Nanobody substitutions against a DUF3368 domain-containing protein

Target, a DUF3368 domain-containing protein from Methanosarcinales: MIILDNTALSALAHIDKLNIPLKLFGDTHIPECVYYEGVLKAKKSNRVDRIKKCIEKGQIKVIKSTQKDIEYAESLPKALGPGERYAIAICISEKCLIVTDDLKPRKIAKELGLDVIGTLGILRLARKRNLIGKNELRQSVEMLHEVLYFTDDLEEWVLSDNTT

Starting nanobody (VHH), numbered sequentially along the chain: QVQLVETGGGLVQPGGSLKLSCAASGSIEDFLAVGWYRQAPGKQRELVATMFSSGSIFSEDSVKGRFTISRDNAKNTVYLQMNSLKPEDTAVYYCNAVDATSGSAEYWGQGTQVTVSS

Every structure and binding outcome here came from computation rather than experiment.

Mutant 1. F52Y, in CDR2, sharply reduced predicted binding relative to the starting design. The binder's Phe52 had rested against target Glu32, Tyr35 and Tyr36, on a helical surface, but with tyrosine no reliable complex could be modelled. The added hydroxyl may have lacked room or a hydrogen-bonding partner there.

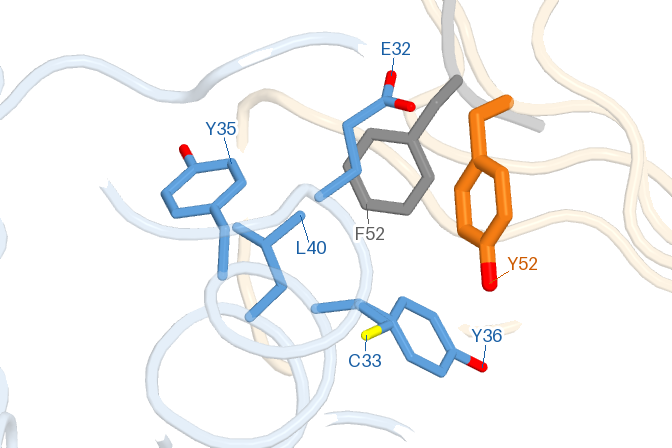
F52Y beside target Glu32, Tyr35 and Tyr36, with the old side chain in gray, the new one in orange and target residues in blue. Each close-up shows one of several predicted models, with close polar atoms joined by dashes; the text counts only contacts that most of the models share.

Mutant 2. With S54A in CDR2, predicted affinity fell steeply. The binder's Ser54 had formed a hydrogen bond to target Glu32. Alanine has no hydroxyl to offer a carboxylate, which may have contributed, although the mutant could not be placed dependably enough to inspect its contacts.

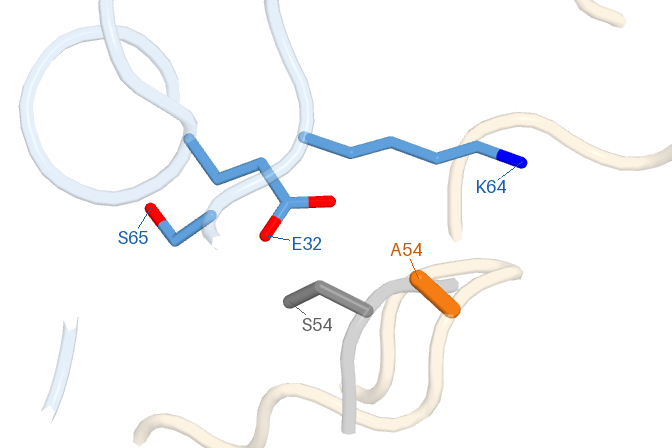
S54A with target Glu32, Lys64 and Ser65.

Mutant 3. S56V, also in CDR2, improved predicted binding. Serine had only grazed target Glu32 and Ile70, whereas valine settled against Ile70, and the binder's Ser54 gained contact with target Lys64. A branched hydrocarbon probably suited the nonpolar isoleucine better than a small hydroxyl did. This mutant became the working design.

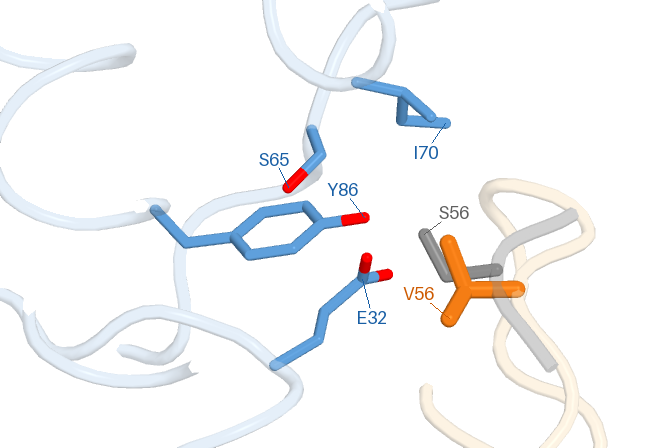
S56V with target Glu32, Ile70 and Tyr86.

Mutant 4. The CDR2 combination F52W, S53G and S54Y left predicted binding far below that of the working design. No credible binding mode emerged. The binder's Ser53 had been marginal to the interface, but Phe52 had lain against the target helix, and Ser54 had hydrogen-bonded to target Glu32 while touching Lys64 and Ser65. Larger rings may have crowded these sites, and glycine may have loosened the loop; the effects could not be separated.

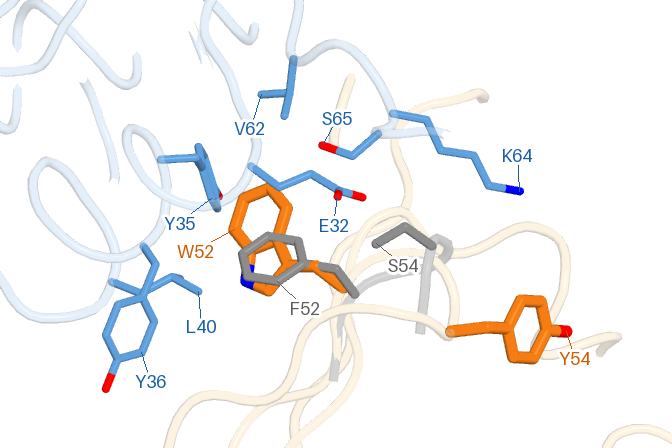
F52W and S54Y laid onto the earlier design's pose, with target Glu32, Tyr35, Tyr36 and Lys64.

Mutant 5. Predicted affinity fell when T101R, G103L and A105L were made together in CDR3. Binder positions 101 and 105 had no lasting target contact before or after. Gly103 had brushed target Glu56, and the leucine replacing it reached target Tyr35 and Ile55. These new nonpolar contacts looked favorable and did not explain the decline. The working design was kept.

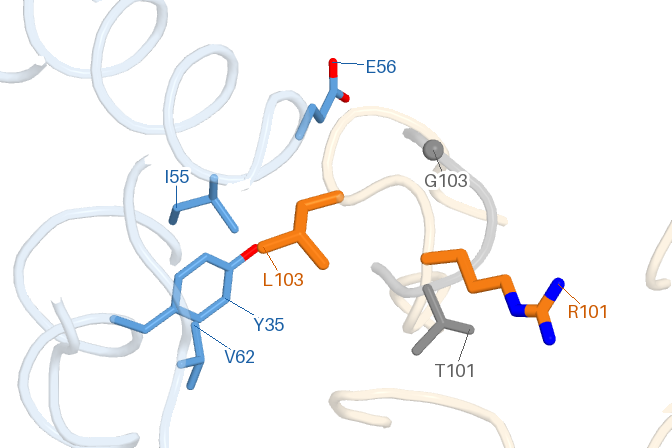
G103L and T101R, with the old binder laid onto the new pose, near target Tyr35, Ile55 and Glu56.

Mutant 6. F52I caused a large reduction in predicted binding. The CDR2 phenylalanine's contacts with target Glu32, Tyr35 and Tyr36 gave way to an uncertain placement of the whole nanobody. Isoleucine is hydrophobic but branched rather than flat. Taken with F52Y, this suggested a site that needed the shape of a plain phenyl ring.

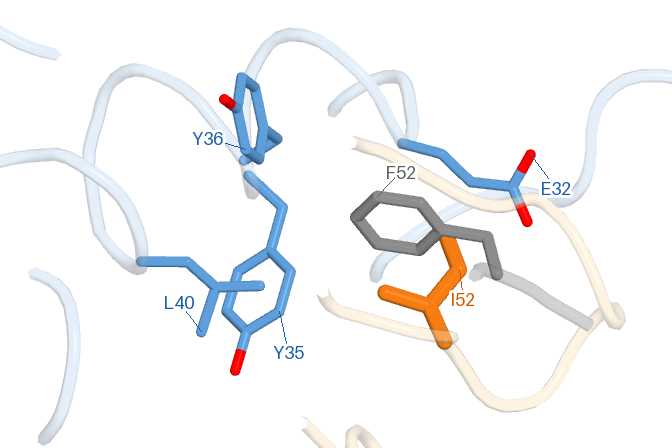
F52I with target Glu32, Tyr35, Tyr36 and Leu40.

Mutant 7. Combining L32A in CDR1, F52L in CDR2 and S104E in CDR3 greatly reduced predicted binding, and the complex was no longer modelled convincingly. The binder's Leu32 had contacted target Tyr35 and Val62, and Ser104 had touched target Glu56. The substitutions shortened a hydrophobic contact, removed the Phe52 ring and put a negative charge where it might repel Glu56. Any of these could have been costly.

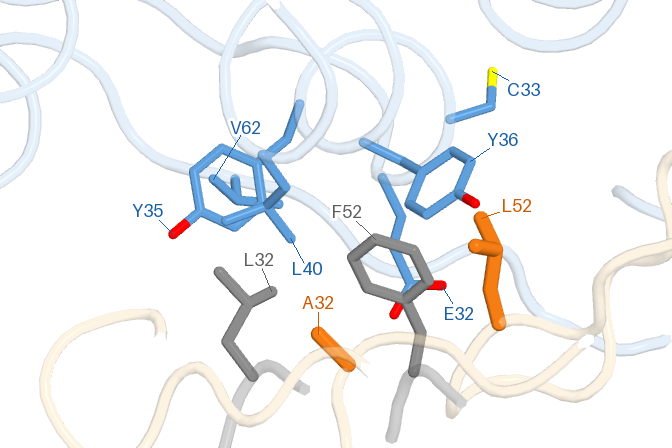
F52L and L32A with target Tyr35, Tyr36 and Val62.

Mutant 8. V56S in CDR2, with A100R and G103L in CDR3, brought a steep fall in predicted affinity. No trustworthy pose remained. The reversion removed the valine that met target Ile70, while the binder's Ala100 had made no stable contact and Gly103 very little. Ser56 and Leu103 had each appeared in well-defined complexes earlier, so suspicion fell on Arg100 or the combination, though neither was established as the cause.

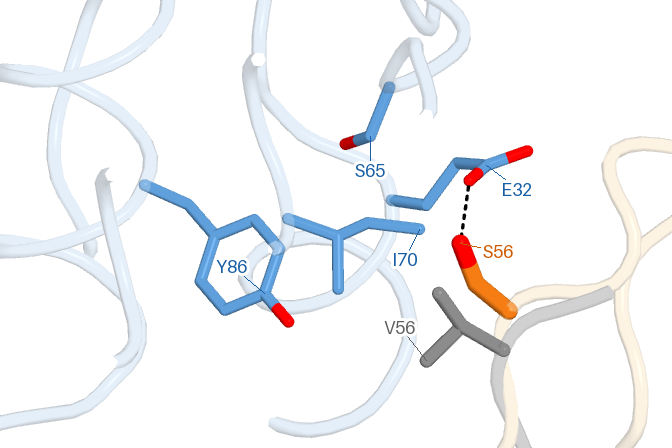
V56S with target Glu32, Ile70 and Tyr86.

Mutant 9. Predicted binding was essentially unchanged by E29S in CDR1. Neither glutamate nor serine engaged the target consistently, so the charge at this binder position appeared to matter little. The substitution was not carried forward.

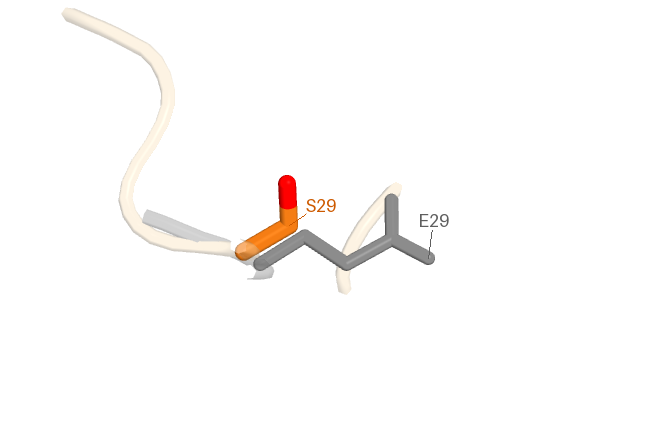
E29S, with no target residue close enough to be drawn.

Mutant 10. V56T reduced predicted binding. The CDR2 valine had sat against target Ile70, but threonine only skimmed Ile70 and Glu32. The binder's framework Glu60 gained a hydrogen bond to target Tyr36 and contact with Lys41, without making up the difference. Because threonine is close to valine in shape, and serine had also done worse, nonpolar character seemed to be what position 56 needed.

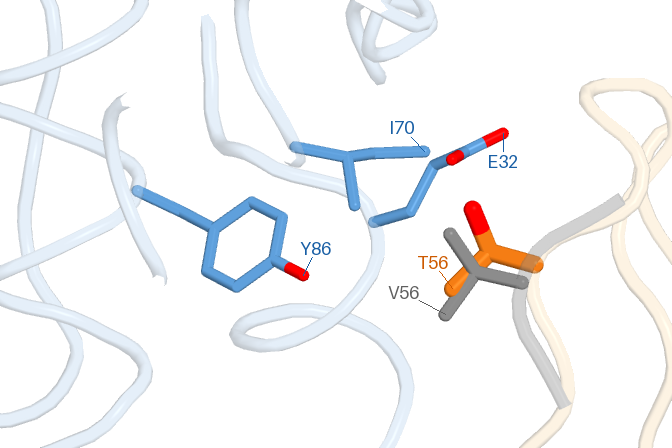
V56T with target Glu32, Ile70 and Tyr86.

Mutant 11. S104R, in CDR3, left predicted affinity about level. Arginine touched target Glu56 as serine had, but no salt bridge appeared despite the opposite charges. A nearby positive charge was apparently not enough to help, and the working design kept Ser104.

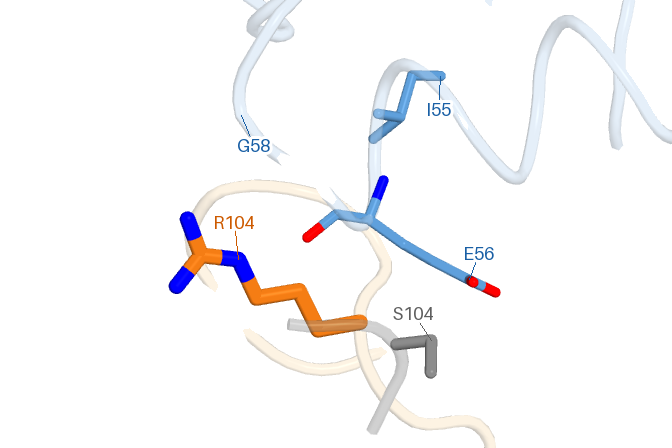
S104R with target Ile55, Glu56 and Gly58.

Mutant 12. Predicted binding dropped sharply with S54T. The CDR2 serine had made both backbone and side-chain hydrogen bonds to target Glu32, next to Lys64 and Ser65; the threonine mutant had no dependable bound position. Keeping a hydroxyl was therefore insufficient. Threonine's extra methyl, branching close to the backbone, may have disturbed the local geometry.

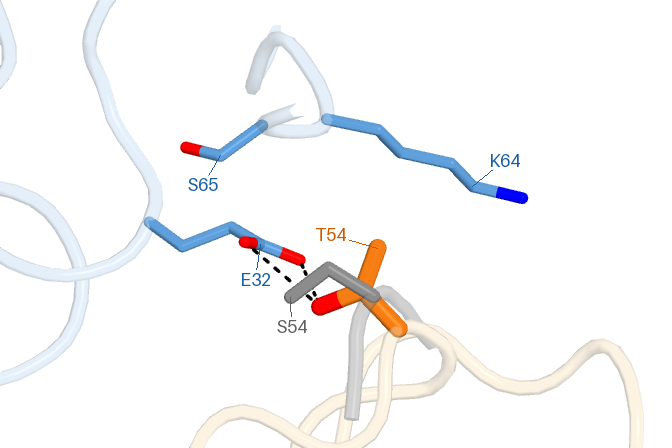
S54T with target Glu32, Lys64 and Ser65.

Mutant 13. T50R, in CDR2, lowered predicted affinity by a wide margin. The binder's Thr50 had fitted against target Tyr36, and with arginine the complex became too uncertain to interpret. A long, charged side chain was probably hard to accommodate in a space that a compact residue had filled.

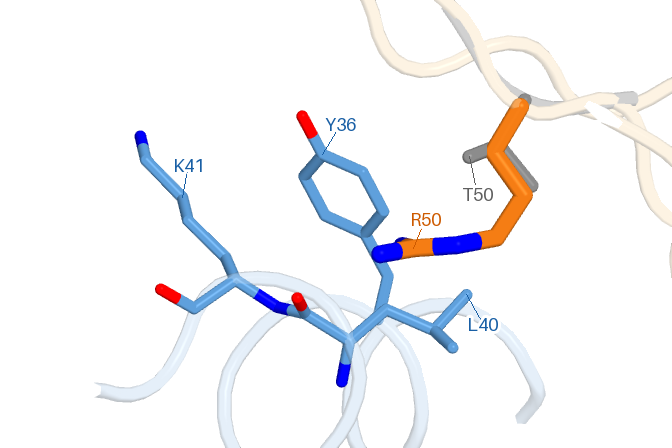
T50R laid onto the earlier design's pose, with target Tyr36, Leu40 and Lys41.

Mutant 14. With S54L, predicted binding was reduced. The CDR2 leucine kept contact with target Lys64 but lost serine's hydrogen bonds to Glu32 and its contact with Ser65, while the binder's Glu60 formed a salt bridge with target Lys41. The lost hydrogen bonds plausibly cost affinity, but were not essential for a defined pose. Why leucine was less damaging than alanine or threonine remained unclear. Ser54 stayed.

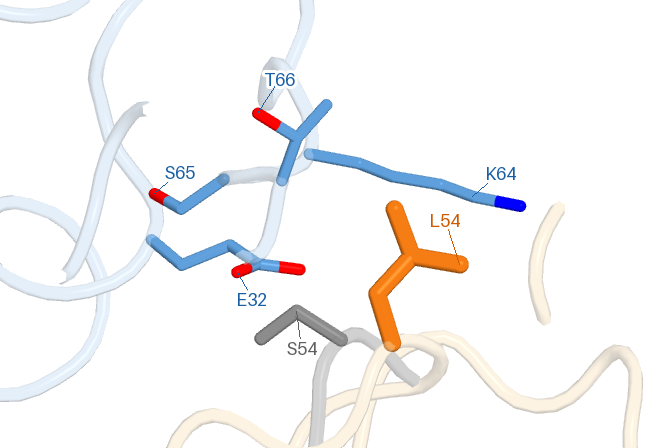
S54L with target Glu32, Lys64 and Ser65.

Mutant 15. A33V in CDR1, I57T in CDR2 and G103V in CDR3 together raised predicted affinity substantially. The binder's Val33 reached target Leu40, which alanine had not steadily touched, while position 57 remained out of contact. Where Gly103 had hardly met the target, Val103 nestled against the helix bearing Lys52, Ile55 and Glu56, and made a backbone hydrogen bond to Glu56.

The binder's Ser104 also exchanged its packing against target Glu56 for a backbone hydrogen bond, Val56 gained contact with target Glu32, and Glu60 paired with target Lys41. The new valines probably filled unused space, although no single substitution could be credited. All three entered the working design.

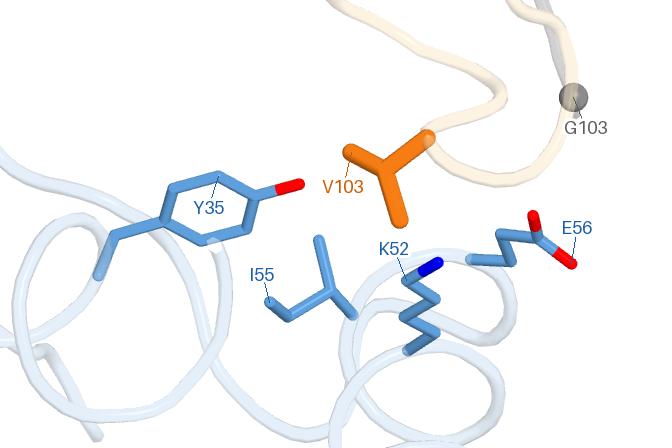
G103V, with the old binder laid onto the new pose, near target Lys52, Ile55 and Glu56.

Mutant 16. Adding D30S in CDR1 with S102L and A105L in CDR3 improved predicted binding over mutant 15. Binder positions 30 and 105 still made no persistent target contact. Ser102 had only approached target Glu56, whereas Leu102 lay against it, perhaps covering the nonpolar stem of the glutamate. That was a plausible source of the gain, but indirect effects of the other two were not excluded. All three were retained.

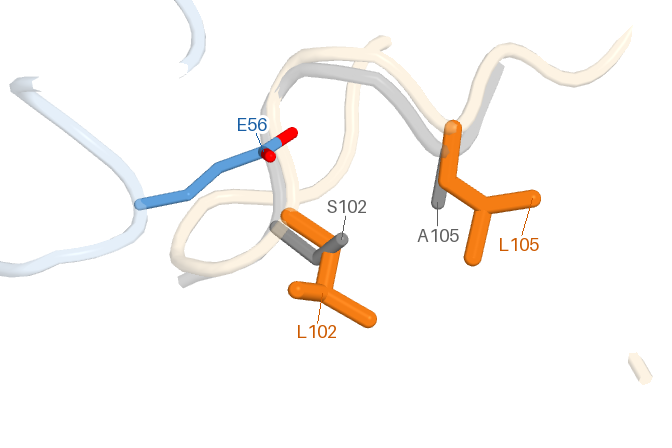
S102L and A105L with target Glu56.

Mutant 16 was the best design overall, with a confidently modelled interface and much higher predicted affinity than the start. It carried D30S, A33V, S56V, I57T, S102L, G103V and A105L.

Final sequence: QVQLVETGGGLVQPGGSLKLSCAASGSIESFLVVGWYRQAPGKQRELVATMFSSGVTFSEDSVKGRFTISRDNAKNTVYLQMNSLKPEDTAVYYCNAVDATLVSLEYWGQGTQVTVSS

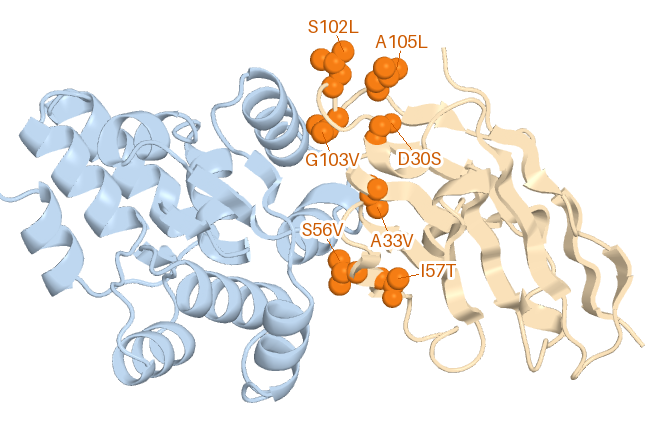
The whole final complex, with the target in pale blue, the binder in pale orange and side chains that differ from the start as orange spheres.

For this target, the predictions favored a closely fitted CDR2: compact Thr50 against target Tyr36, a phenyl ring at 52 against target Glu32, Tyr35 and Tyr36, Ser54 hydrogen-bonded to target Glu32, and nonpolar Val56 against target Ile70. The binder's Phe58, against target Cys33, Tyr36 and Tyr86, and framework Leu47, against Tyr36 and Leu40, also carried the interface but were never varied.

Around this core, the favored design had aliphatic side chains: Leu32 at target Tyr35 and Val62, Val33 at target Leu40, and Leu102 and Val103 along the helix bearing target Glu56, which hydrogen-bonded to binder Val103 and Ser104. Evidence for these came from combined substitutions and was less specific.

The predictions argued against replacing binder Phe52 or Ser54, even conservatively, and against arginine at 50 or a small polar residue at 56. Changing the charge through E29S or S104R offered no predicted gain.